A tryptophan on a helix near the end of the chain is the most distinctive residue of this site on small ribosomal subunit protein bS16 from Blochmanniella floridana. The binder is a 121-residue nanobody. All structures here are modelled, and every effect on binding comes from a calculation rather than a laboratory measurement.

Target sequence: MVRIRLARGGCKKSPFYYIVVTDSRNSRDGRFIERIGFFNPVELDIKKRLRVNLDRVRYWLSNGAQPSDRVFVLIKWSKNVY

Starting nanobody: DVQLQESGGGSVQAGGSLTLSCTASGLIFRYYYMGWYRQAPGKERELIATIGTGGSTMYKDSVQGRFIITRDNTGDNTKSTVTLQMNRLKPEDTAVYYCNTAHRRTLEETWGQGTRVTVSS

The two are predicted to dock like this:
Amino acid sequence: MVRIRLARGGCKKSPFYYIVVTDSRNSRDGRFIERIGFFNPVELDIKKRLRVNLDRVRYWLSNGAQPSDRVFVLIKWSKNVY
Amino acid sequence: DVQLQESGGGSVQAGGSLTLSCTASGLIFRYYYMGWYRQAPGKERELIATIGTGGSTMYKDSVQGRFIITRDNTGDNTKSTVTLQMNRLKPEDTAVYYCNTAHRRTLEETWGQGTRVTVSS
């Protein structure tokens, strides 16, 4: 099953997340098919806080990828003024 | 067809609280996120709060800590109620508040007609 999820980066006091496409069937932890964005919740500049490649989102959704609840929320915010 | 109905708007003095409600019908709950937008006079409509199918929330910085979005999917599979508890209201919160939903796969959106909130100083 192909999923779109957050992958934790950064350090313990400065969380940073990549938005990644993964295959959950036999993928090792930390391996992914594609990185399509990021979310830095501590970034003060709103234009740098969240980035999502919407073309890649549309492609993967059309191919049956399942976004996590958190990713779905972030996709919506990326389409609007955050 | 998904139908949205907002309620709970009105007038309140600064520092007060209001609860907005939005009932969505004609949807299958697990496929739809829901959110609140607002539009102040002369301004662009802005997204202020969202809640996902699994309960994940996100807020615009200007309302973080004052507004609480919650979602109740009890009842049949085709109806969802979302509330926006607005606390410590400021005159700057004066706006028409719109409920919005989007399908998690297609991103297709539906909008309510809006409910007016006026905060007087």

Numbering is sequential along each chain rather than by an antibody scheme. At the start, the binder's CDR2 loop hydrogen-bonds to target Asp69 and Trp77, CDR1 and CDR3 lie against target Phe72, and the framework reaches target Arg49, Lys76, Trp77 and Asn80. Each round mutates the baseline, meaning the best design so far, and is compared with it.

Round 1. What does T50F, in CDR2, do to the starting design?

Prediction: Binding is weaker in the model. Binder Thr50 touches target Trp77 and hydrogen-bonds to it. Phenylalanine is larger and has no hydroxyl for that bond, but the variant cannot be placed reliably, so its contacts are unknown. The baseline stays.

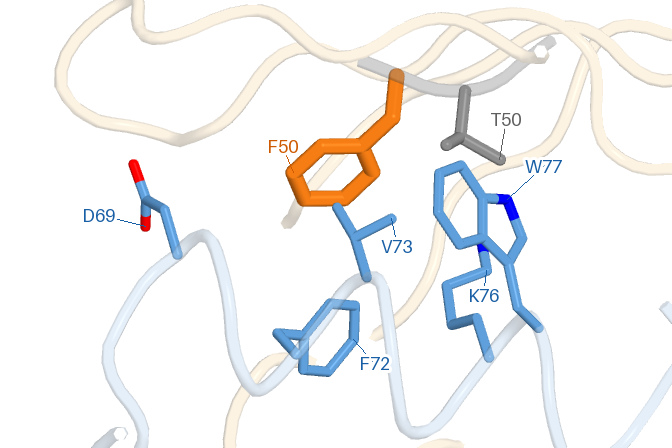
T50F near target Phe72, Val73, Lys76 and Trp77, with the old side chain gray, the new one orange and target residues blue. Dashes in these pictures mark polar contacts in a single prediction; some don't hold up in repeat predictions, and the text doesn't count them.

Round 2. How does G52K+H103Y, spanning CDR2 and CDR3, fare?

Prediction: The pair scores far below the baseline and is dropped. Binder Gly52 only grazes target Asp69 and Val73, as binder His103 does target Phe72. The variant has no dependable pose. Lysine may not fit where glycine sits, though the two mutations cannot be judged separately.

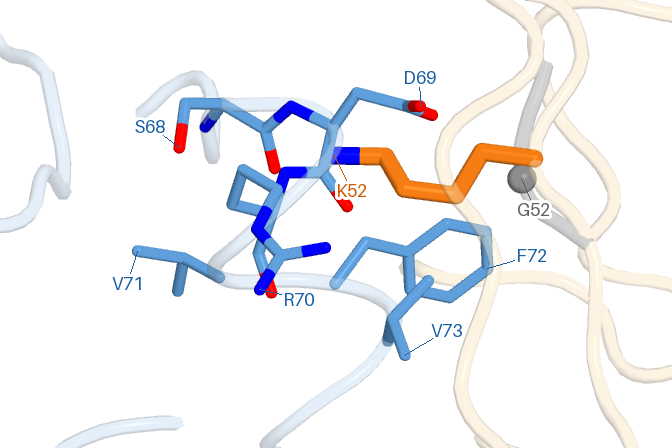
G52K near target Asp69, Phe72 and Val73, with the variant laid onto the earlier pose.

Round 3. What happens with two valines in CDR2, T50V+M58V?

Prediction: The modelled interface deteriorates, and the baseline holds. Binder Met58 spans target Phe39, Val73, Leu74, Trp77 and Tyr82, while Thr50 bonds to Trp77. Both valines reach only Val73, and binder Arg104 loses its hydrogen bond to the backbone of target Pro67. The pair probably covers too little of this hydrophobic patch.

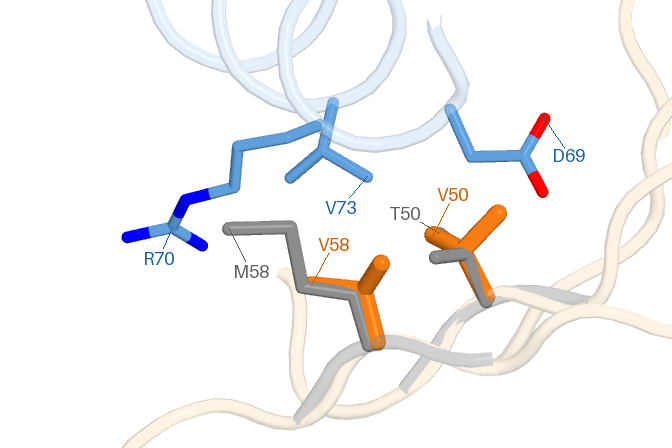
T50V+M58V near target Asp69, Arg70 and Val73, with the old binder laid onto the new pose.

Round 4. What about a positive charge in CDR2, T50K?

Prediction: This variant is far less likely to bind, by the model, and is discarded. No reliable pose emerges to compare with the bond from binder Thr50 to target Trp77. Plausibly, a positive charge is unwelcome among hydrophobic side chains and close to target Lys76.

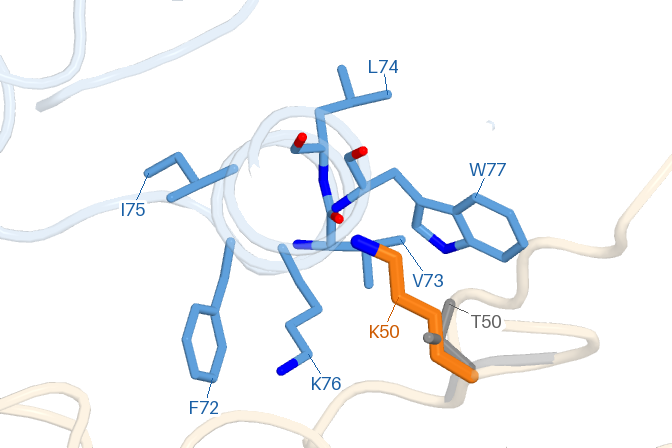
T50K near target Val73, Lys76 and Trp77, with the variant laid onto the earlier pose.

Round 5. How does leucine do at the same position, as T50L?

Prediction: Computed affinity is about unchanged, so threonine remains. Binder Leu50 gives up the hydrogen bond to target Trp77 but rests against Val73, Lys76 and Trp77, while binder Tyr37 loses its packing with Lys76. Added hydrophobic contact seems to offset the losses, suggesting that the bond is replaceable.

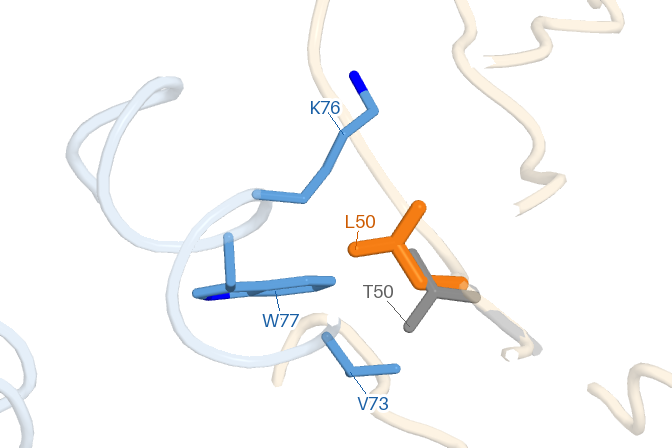
T50L with target Val73, Lys76 and Trp77.

Round 6. What follows from A102E, in CDR3?

Prediction: Modelled affinity rises, and this design becomes the baseline. Binder Ala102 merely brushes target Phe72, whereas glutamate forms salt bridges with target Lys76 and Lys79. Binder Thr50 also gains contact with Lys76. The lysines lie about a helical turn apart, which probably lets one carboxylate serve both.

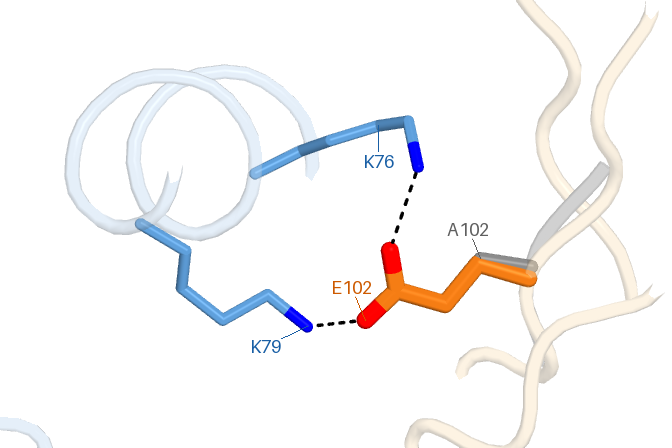
A102E with target Lys76 and Lys79.

Round 7. What is the effect of L107Q, further along CDR3?

Prediction: The design scores below the baseline, so leucine is kept. Binder Leu107 nestles against target Arg58 and Leu61, while glutamine only skims target Leu61, Phe72 and Lys79. A polar amide appears to be a poor substitute for a branched hydrocarbon on this surface.

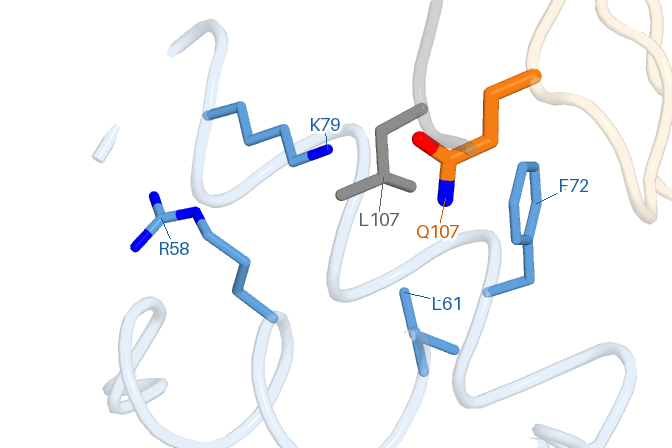
L107Q with target Arg58, Leu61, Phe72 and Lys79.

Round 8. How does CDR2 respond to G52H+Y59W?

Prediction: Computed binding is much weaker, and neither mutation is retained. Like the residues they replace, binder His52 makes only slight contact with target Asp69 and Val73, and binder Trp59 with target Trp77. Binder Tyr33 gains a hydrogen bond to target Lys76, but Thr50 loses contact with that lysine, and binder Thr53 loses its hydrogen bonds to Asp69. The added bulk may displace the loop, though either mutation could be responsible.

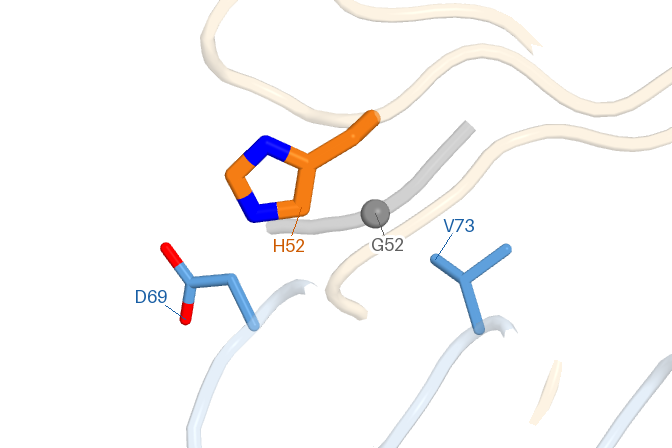
G52H with target Asp69 and Val73.

Round 9. What does T50F do now that the binder carries Glu102?

Prediction: Affinity falls in the model, leaving the baseline as it is. Binder Phe50 contacts target Phe72, Val73 and Lys76, but threonine's bond and packing with Trp77 vanish. Binder Met58 gains contact with target Phe39, while Thr53 loses a hydrogen bond to target Asp69. The ring may be hard to accommodate with binder Tyr33 also lying against Phe72.

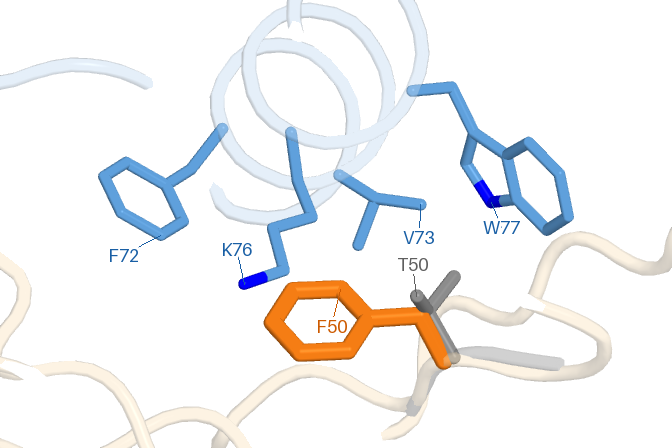
T50F with target Phe72, Val73, Lys76 and Trp77.

Round 10. Where does Y33Q, in CDR1, leave the design?

Prediction: The modelled interface improves, and Gln33 joins the baseline. Binder Tyr33 leans only on target Phe72. Glutamine lies along Phe72, Val73 and Lys76 and hydrogen-bonds to the backbone of Phe72 and Val73. A slimmer, more flexible side chain seems to fit closer to the helix.

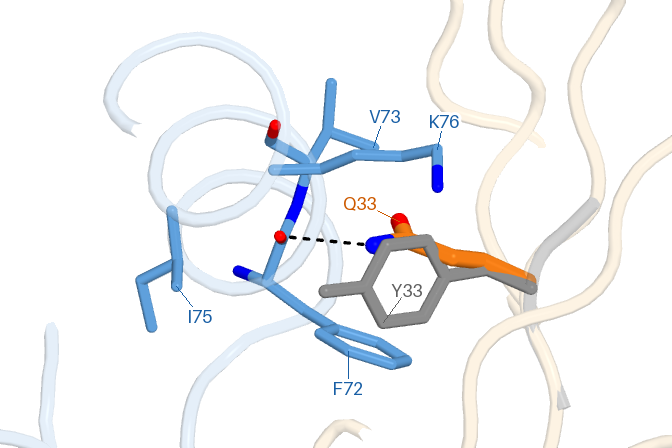
Y33Q with target Phe72, Val73, Ile75 and Lys76.

Round 11. What comes of an aromatic ring in CDR2, M58W?

Prediction: The variant is less likely to bind, by the model, so methionine stays. Binder Met58 touches target Phe39, Val73, Leu74 and Trp77, while tryptophan keeps only Val73 and Trp77. A flexible chain probably follows this uneven patch better than a rigid ring does.

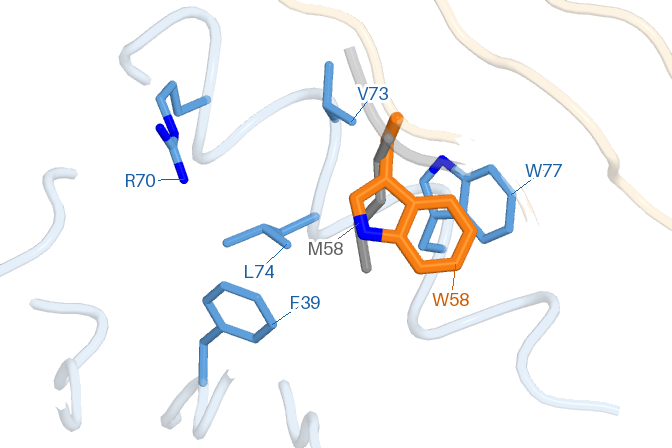
M58W with target Phe39, Val73, Leu74 and Trp77.

Round 12. How does Y31W, in CDR1, compare?

Prediction: It scores level with the baseline and is not adopted. Tyrosine and tryptophan at binder position 31 both just graze target Phe72, so this position seems too peripheral for the swap to matter.

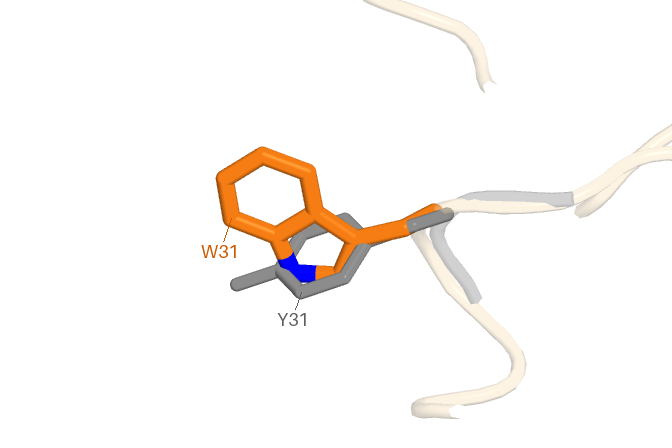
Y31W, with no target residue close enough to be drawn.

Round 13. What happens when CDR1 and CDR2 change together, in Q33G+T50F?

Prediction: Modelled binding is stronger, and both mutations enter the baseline. Binder Gly33 gives up glutamine's hydrogen bonds and hardly reaches target Phe72. Binder Phe50 leaves target Trp77 and covers Phe72, Val73 and Lys76, the very residues Gln33 touched. In CDR3, Arg104 trades its bond to the backbone of target Pro67 for one to Gln66, and Leu107 gains contact with target Ile75 and a backbone hydrogen bond to Lys79.

Glycine may free the room that the ring lacked beside Tyr33 in rounds 1 and 9. Since Q33G is not tested alone, the credit belongs to the pair.

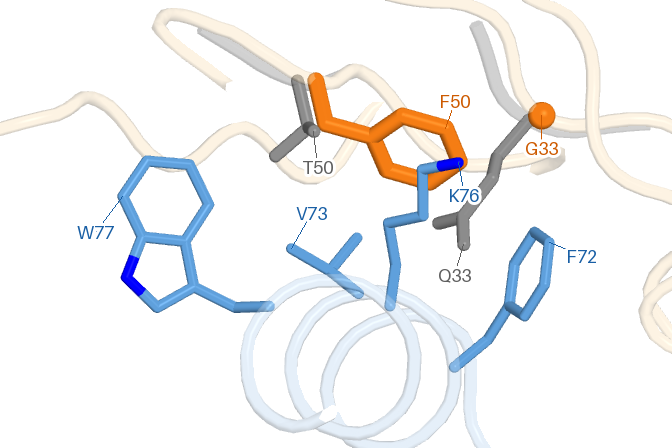
Q33G+T50F with target Phe72, Val73, Lys76 and Trp77.

Round 14. What does R104Y do in CDR3?

Prediction: There is no appreciable shift in computed affinity, and arginine remains. Binder Tyr104 keeps the hydrogen bond to target Gln66 and the contact with Phe72. It adds packing against Pro67, while binder Leu107 loses its backbone bond to target Lys79. The positive charge appears dispensable here.

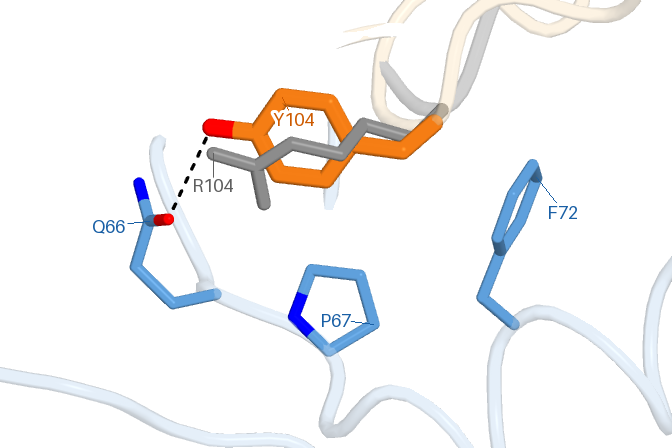
R104Y with target Gln66, Pro67 and Phe72.

Round 15. What is the result of removing a CDR2 hydroxyl with T57V?

Prediction: The modelled interface is about as good as before, and the baseline stands. Binder Thr57 has a backbone hydrogen bond with target Arg70, whereas valine only brushes target Val73. Binder Met58 also loses contact with Val73, and Leu107 its bond to target Lys79. The contacts do not explain why these losses cost so little.

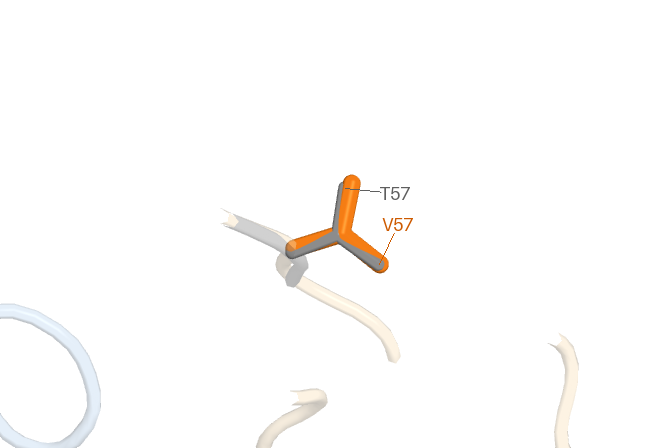
T57V, with no target residue close enough to be drawn.

Round 16. How does G54L, also in CDR2, turn out?

Prediction: Binding is much the same in the model, so glycine is retained. Binder Leu54 preserves the backbone hydrogen bond to target Asp69 and adds packing against it. Binder Met58 slips off target Val73, and Leu107 loses its bond to target Lys79. Because this position bonds through its main chain, it may be fairly tolerant of a side chain.

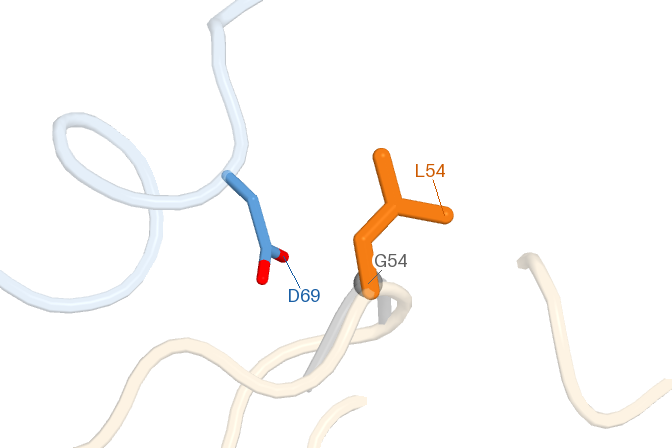
G54L with target Asp69.

Round 17. What do the polar replacements F50E+L107Q bring?

Prediction: Computed affinity falls, and the pair is set aside. Binder Glu50 touches target Val73 and Lys76 but loses Phe72 and forms no salt bridge. Binder Gln107 keeps target Leu61 but loses Arg58, Ile75 and the bond to Lys79. Binder Glu109 loses its salt bridge to Lys79, and Arg104 switches from target Gln66 back to Pro67. L107Q alone scored lower in round 7, so the share due to F50E is uncertain.

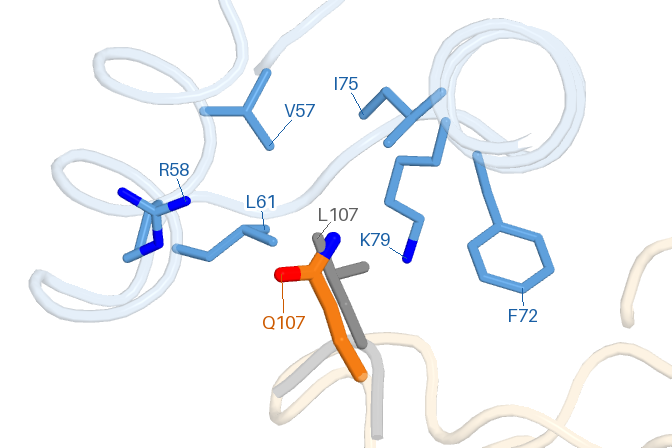
L107Q with target Arg58, Leu61, Phe72, Ile75 and Lys79.

Round 18. What is the outcome of G52N+L107I, in CDR2 and CDR3?

Prediction: The modelled interface deteriorates sharply, and neither mutation is carried forward. Binder Asn52 presses against target Asp69, Phe72 and Val73, which glycine only skims, and binder Thr53 and Gly54 lose their hydrogen bonds to Asp69. Binder Arg104 gains a salt bridge to Asp69 and a bond to the Pro67 backbone. Binder Ile107 keeps leucine's contacts except for target Leu61. Crowding at position 52 would fit rounds 2 and 8 as well, but that position is never mutated alone.

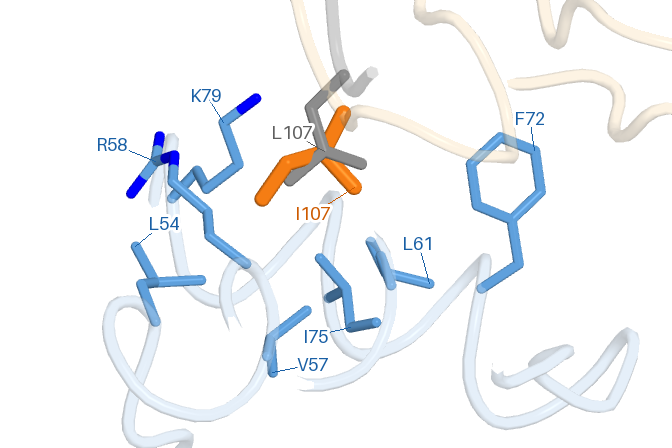
L107I with target Arg58, Leu61, Phe72, Ile75 and Lys79.

The best design is that of round 13, which differs from the start by Y33G+T50F+A102E. Its predicted binding is far stronger than the starting nanobody's, and its interface is modelled with confidence.

Final nanobody: DVQLQESGGGSVQAGGSLTLSCTASGLIFRYYGMGWYRQAPGKERELIAFIGTGGSTMYKDSVQGRFIITRDNTGDNTKSTVTLQMNRLKPEDTAVYYCNTEHRRTLEETWGQGTRVTVSS

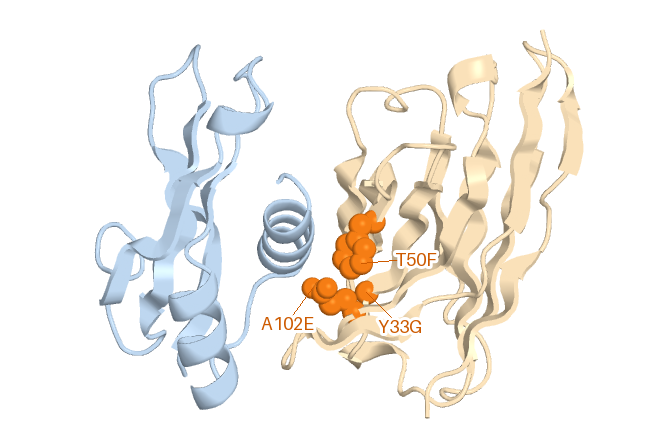
The final complex, with the target pale blue, the binder pale orange and side chains that differ from the start as orange spheres.

The predictions favor hydrophobic cover for the target's helix, with charged and polar partners around it. Binder Phe50 suits target Phe72, Val73 and Lys76 when paired with Gly33. Flexible Met58 suits the patch of target Phe39, Val73, Leu74 and Trp77, and Leu107 suits target Arg58, Leu61 and Ile75. Target Lys76 and Lys79 call for acidic side chains, supplied by binder Glu102 and Glu109.

Binder residues 53 to 56 hold target Asp69 through their backbone and the hydroxyls of Thr53 and Ser56, an arrangement that seems safest with glycine at position 52. The framework contributes too, although it is never mutated: Tyr37 hydrogen-bonds to target Lys76 and Asn80, Leu47 and Lys60 flank target Trp77, and Asp61 pairs with target Arg49. Binder positions 31, 54, 57 and 104 tolerate the substitutions tried, without predicted gain.

The model argues against lysine at binder position 50, phenylalanine there alongside Tyr33, tryptophan at 58 and glutamine at 107. With less certainty, because the evidence comes from paired mutations, it also disfavors glutamate at 50, valines at 50 and 58, and added bulk at 52.